Designing a minibinder against a STAS-like protein

The target is a STAS-like domain-containing protein from Methanomicrobiales: MNASPETGSTVIEVARVIGPRCVEEEDGRRLMALIRPVLLAGKEVELDFAGVESISVPFLAEAVGRLLEVVPLEEILRRLVVNHMTVRDVQALRYTLEHAGGARDDRDTPPPGYG

The starting design is a 69-residue minibinder: MRAEIRRVRREVAELQNDEEGREIVELLEELLERLETEEDPLARMRLRLVIQILLRGLERRIRRIRRRQ

The binder's second helix lies against target residues Thr86, Val87, Val90 and Arg94. Its third helix crosses a hydrophobic patch that includes the target's Leu73, Leu77 and Leu97, then reaches the strand carrying Val81 and Val82. Every structure and binding effect described here is computed, not measured. Mutations are always in the binder, and each variant is made from and compared with the reference, the best design so far.

1. Leu49 sits among the target's Leu68, Leu73, Ile76, Leu77 and Leu97, Ile53 touches its Val82, and Arg61 has no lasting partner. Does L49W/I53V/R61K lose or gain predicted affinity? Prediction: It loses affinity, and the reference stays. The binder finds no reliable pose. Tryptophan may overfill the patch, though any of the three mutations could contribute.

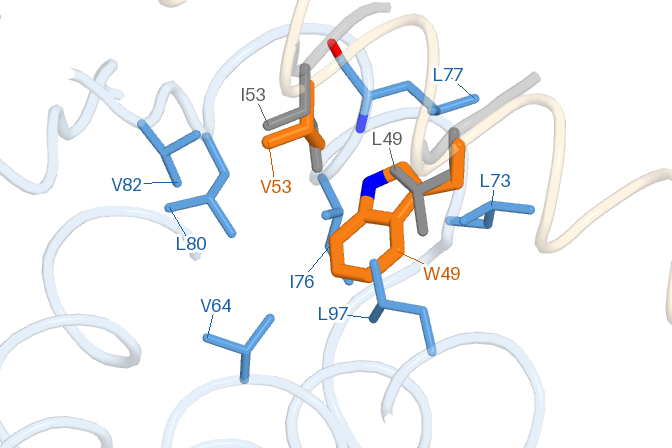
L49W and I53V near target Leu73, Leu77, Val82 and Leu97, with old side chains gray, new ones orange and target residues blue. Each close-up shows one of several predicted models, with close polar atoms joined by dashes; the description keeps to bonds found in a majority of the models.

2. Val50, in the third helix, rests against the target's Arg94 and Leu97. Does V50S damage modelled binding? Prediction: It doesn't; binding is stable, and the reference is unchanged. Serine still touches Leu97 but lets go of Arg94, suggesting that valine contributes little here.

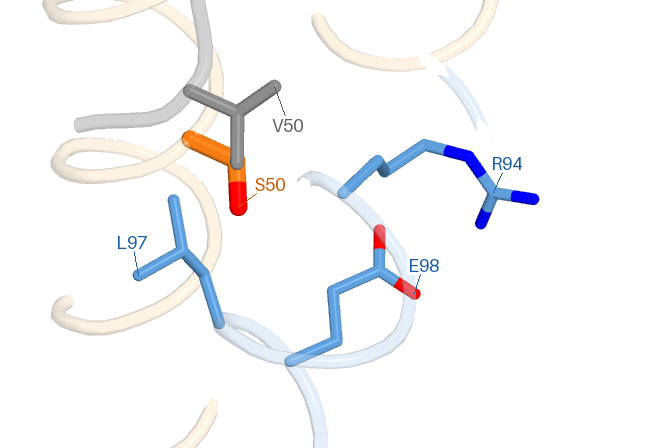
V50S beside target Arg94, Leu97 and Glu98.

3. In the second helix, Leu27 touches the target's Val90 and Gln91, while Arg34 pairs with its Glu98 but lies near its positive Arg94. Would L27V/R34D be expected to bind less well than the reference? Prediction: No, far better, and it becomes the reference. Val27 meets Val87, and Asp34 forms a salt bridge with Arg94. Turning repulsion into attraction is a plausible reason, although neither mutation is tested alone.

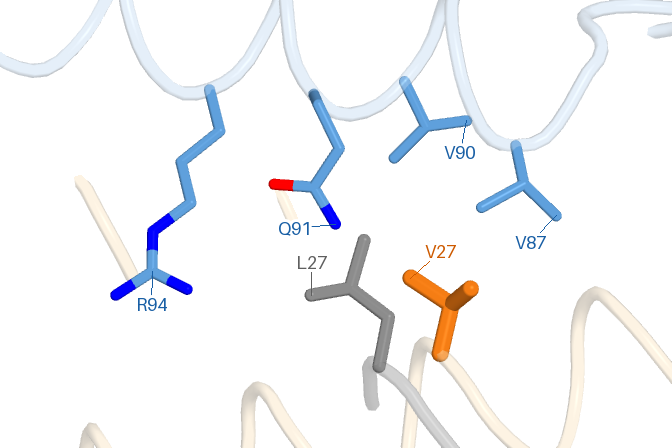
L27V among target Val87, Val90, Gln91 and Arg94.

4. Leu47, in the third helix, only grazes the target's Arg94 and Glu98. What is your call on L47S: keep, cut or indifferent? Prediction: Cut; binding worsens sharply. No dependable pose emerges. Such light contacts do not explain the loss, so leucine may instead support the binder's own helices.

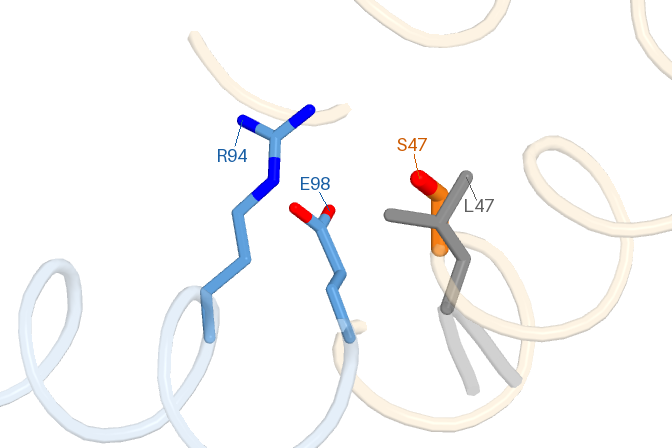
L47S next to target Arg94 and Glu98.

5. Arg56 hydrogen-bonds to the backbone of the target's Leu77 and Arg78 and lies against Arg78 and Val81. Is the predicted effect of R56E on affinity positive, negative or null? Prediction: Strongly negative, so Arg56 stays. The complex no longer settles into a trustworthy arrangement. Glutamate cannot donate hydrogen bonds to backbone carbonyls, and its charge probably repels them.

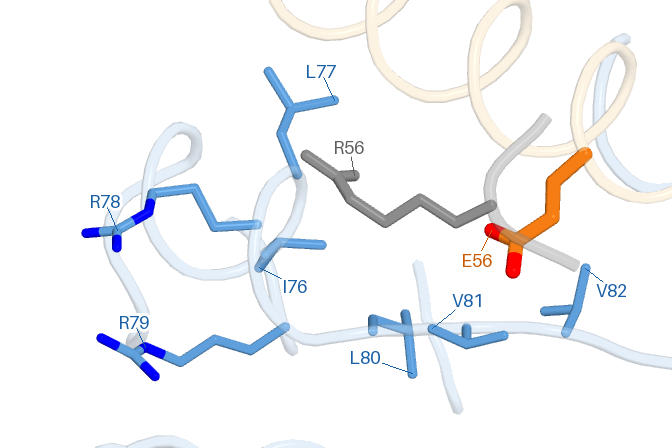
R56E near target Leu77, Arg78, Leu80 and Val81.

6. Leu47 brushes the target's Arg94 and Glu98, and Val50 contacts its Leu97. Can you tell whether L47R/V50F loses or gains predicted affinity? Prediction: It loses a great deal and is dropped. Its pose is uncertain. The new charge or the added bulk could be responsible, and this variant cannot separate them.

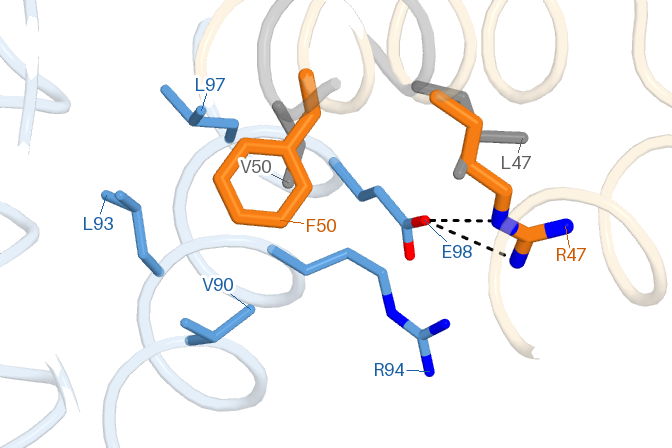
L47R and V50F facing target Val90, Leu93, Arg94, Leu97 and Glu98.

7. Glu23 skims the target's Val87, Leu31 leans on its Arg94, and Ile53 covers its Leu80, Val81 and Val82. Does E23Q/L31T/I53A damage computed binding? Prediction: It does; binding suffers badly, and the reference holds. Gln23 contacts Val87 and Thr31 hydrogen-bonds to Arg94, while Ala53 hardly reaches the strand. With gains and losses mixed, the contacts identify no single cause.

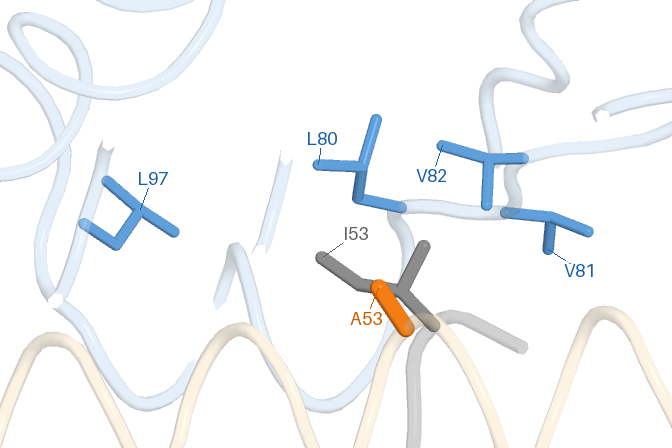
I53A beside target Leu80, Val81 and Val82.

8. Glu23 lies at the edge of the target's Val87, and Gln52 rests on its Leu77. Would E23M/Q52L be expected to bind less well? Prediction: Yes, less well, so it is set aside. Both new side chains merely brush those partners, and binder Leu49 loses the target's Leu73. The added hydrophobicity apparently buys no closer fit.

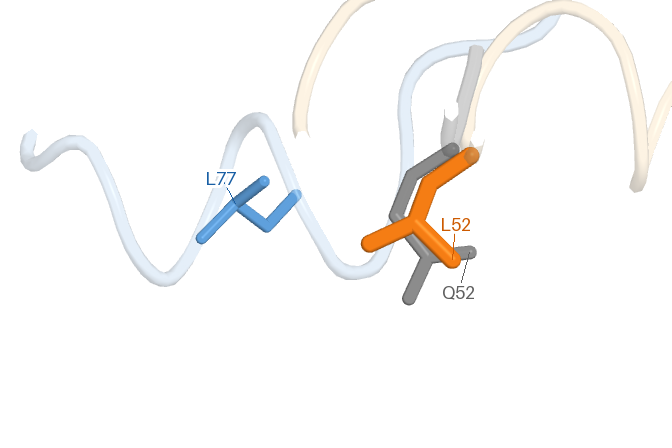
Q52L next to target Leu77.

9. Leu31 contacts the target's Arg94, and Ile53 its Leu80, Val81 and Val82. Arg60 touches Val81 too and forms salt bridges with the target's Glu44 and Glu46. Keep, cut or indifferent on L31T/I53A/R60A? Prediction: Keep; binding improves, and this is the new reference. The binder shifts: Ala53 meets Val90, and binder Met45 and Arg48 reach Leu77, while Thr31 and Ala60 only graze Arg94 and His84. Smaller side chains may permit a better seating. Variant 7 shares two of these mutations, so the opposite result points to E23Q there, R60A here, or both.

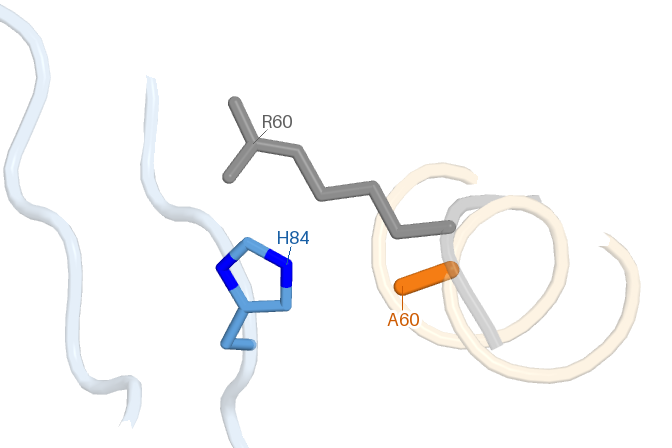
R60A near target His84, with the old binder laid onto the new pose.

10. Glu23 now lies against the target's Val87. Is the modelled effect of E23Q on affinity positive, negative or null? Prediction: Strongly negative, so Glu23 stays. Glutamine keeps that contact, but the binder moves and gives up the Met45 and Ala53 contacts with the target's Leu77 and Val90. The negative charge seems to matter, consistent with variants 7 and 8, though no salt bridge to the target explains why.

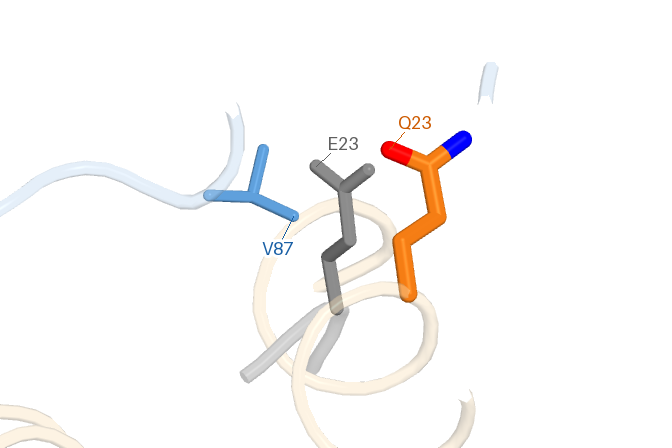
E23Q beside target Val87.

11. Met45 touches the target's Leu73, Glu74 and Leu77, and Arg56 now touches its Val81 and Asn83. Does M45L/R56N lose or gain predicted affinity? Prediction: Neither, and the reference is unchanged. Leu45 gives up Leu77, while Asn56 hydrogen-bonds to the backbone of Val82. Unlike glutamate, asparagine can still donate a hydrogen bond, which may be why it is tolerated here.

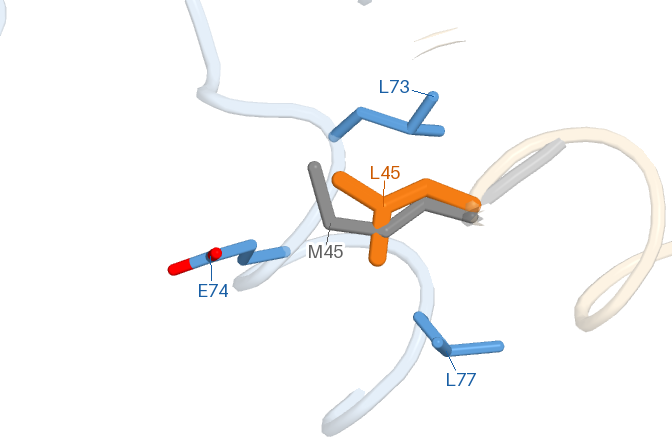
M45L against target Leu73, Glu74 and Leu77.

12. Val50 now touches only the target's Arg94. Does V50F damage modelled binding? Prediction: It doesn't; binding improves, giving a new reference. The ring spans Val90, Leu93, Arg94 and Leu97, and as the binder shifts, its Thr31 hydrogen-bonds to Arg94. Phenylalanine probably fills a hydrophobic space that valine and serine leave open. The loss in variant 6 may therefore reflect L47R or the earlier background.

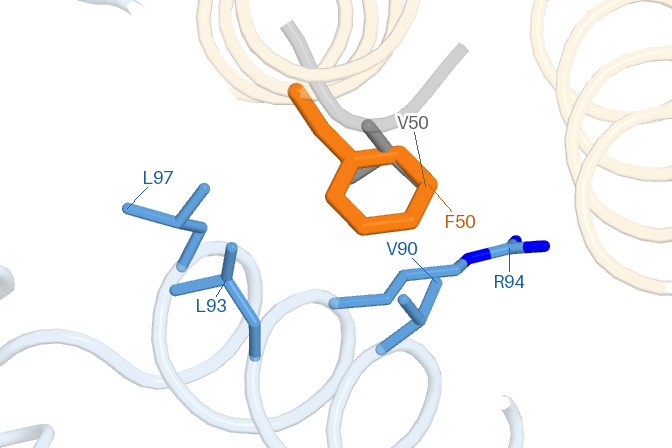
V50F among target Val90, Leu93, Arg94 and Leu97.

13. Glu30 just reaches the target's Arg94. Arg56 hydrogen-bonds to the backbone of the target's Leu77, Arg78 and Leu80 and rests on Arg78 and Val81. Would E30S/R56N be expected to bind less well? Prediction: Yes, far less well, and it is discarded. Ser30 has no stable partner, Asn56 bonds to the Val82 backbone instead, and the binder moves, parting Thr31 from Arg94. Since variant 11 tolerates R56N, either Glu30's charge matters or Arg56 has become more important in this pose.

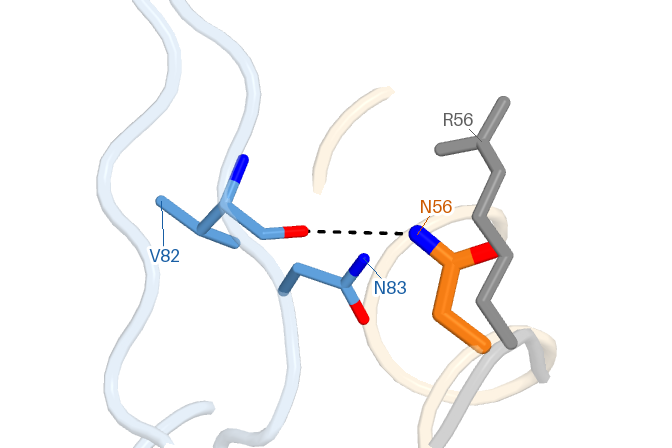
R56N near target Val82 and Asn83, with the old binder laid onto the new pose.

14. Loop residue Asn17 and third-helix Ala43 make no lasting target contact, while Arg56 holds the target's backbone at Leu77, Arg78 and Leu80. Keep, cut or indifferent on N17G/A43L/R56K? Prediction: Indifferent; binding is flat, and the reference stays. Gly17 remains free, and Leu43 reaches the target's Glu98, Ala103 and Arg104 without net benefit. Lys56 preserves the bonds to Leu77 and Arg78, so it seems able to do much of arginine's job.

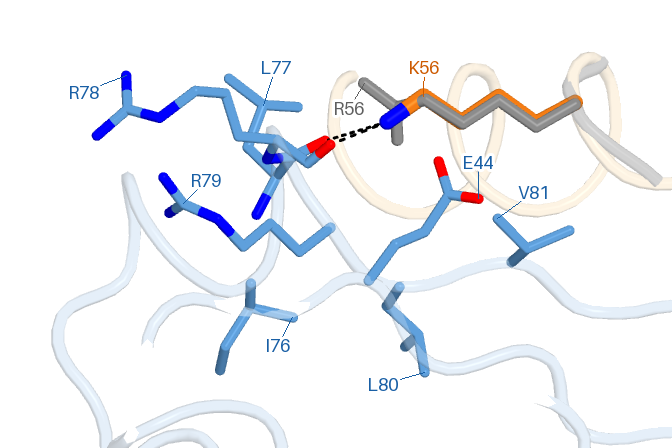
R56K beside target Leu77, Arg78, Leu80 and Val81.

15. Leu47 now rests on the target's Glu98. Is the computed effect of L47R on affinity positive, negative or null? Prediction: Strongly negative, so Leu47 stays. Arginine does form a salt bridge with Glu98, but this apparently cannot replace leucine's hydrophobic packing. The result also makes L47R the likelier cause of the loss in variant 6.

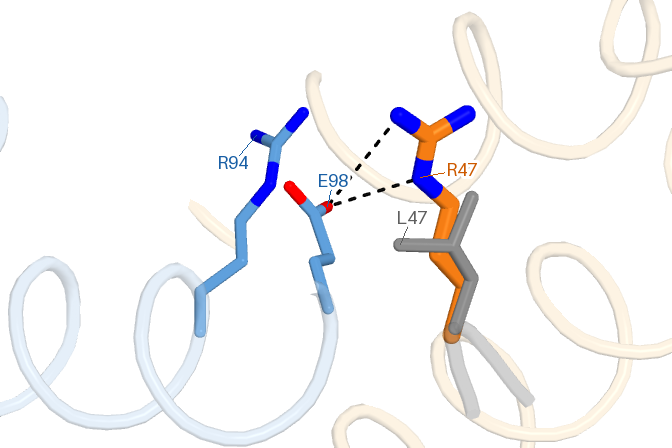
L47R facing target Arg94 and Glu98.

16. Leu47 contacts the target's Glu98, and Leu49 its Ile76. Does L47D/L49I lose or gain predicted affinity? Prediction: It loses heavily and is not kept. Asp47 pairs with Arg94, Ile49 moves to Leu77, and the shifted binder loses Thr31's hold on Arg94. L49I may contribute, but the loss matches every other polar replacement of Leu47.

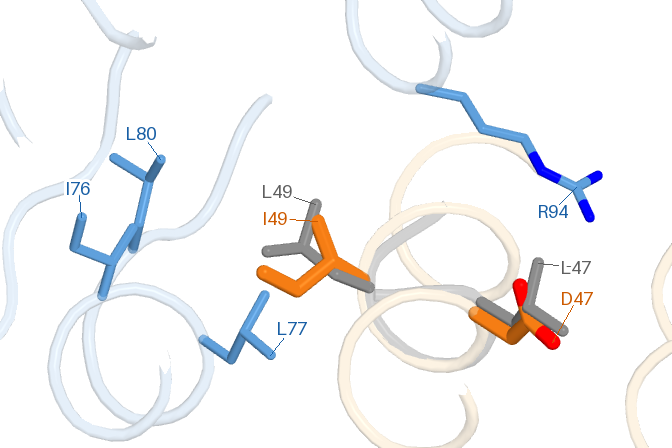
L47D and L49I near target Ile76, Leu77, Leu80 and Arg94, with the old binder laid onto the new pose.

The best design is variant 12, which carries L27V/L31T/R34D/V50F/I53A/R60A and is predicted to bind far better than the start, with a confidently modelled interface: MRAEIRRVRREVAELQNDEEGREIVEVLEETLEDLETEEDPLARMRLRLFIQALLRGLEARIRRIRRRQ

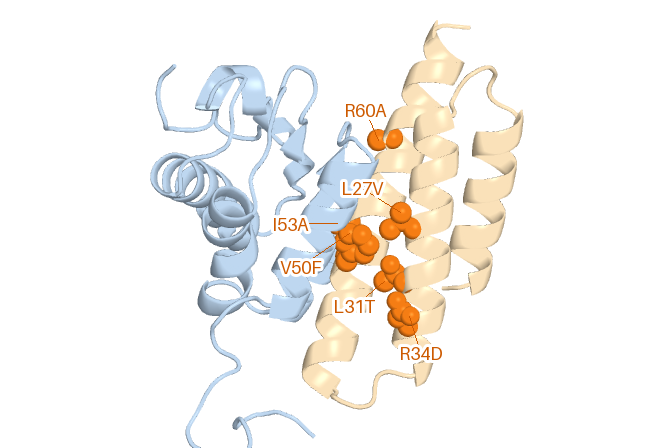
The final complex, with the target pale blue, the binder pale orange and side chains that differ from the start as orange spheres.

The predictions favor a binder that fills the target's Val90, Leu93 and Leu97 patch with an aromatic ring at position 50 and meets Arg94 with an acid at 34 and a hydrogen-bonding threonine at 31. At position 56 they favor a long, positive hydrogen-bond donor, arginine or lysine, for the target's backbone around Leu77 and Arg78. Small side chains at binder positions 27, 53 and 60 belong to favorable combinations, though their separate contributions are unknown.

They also favor keeping Glu23 and Leu47 and, on weaker evidence, Glu30 and Leu49. The changes to avoid are a polar or charged side chain at 47, an acid at 56 and loss of the charge at 23, even when the replacement offers a new salt bridge or keeps the old contact.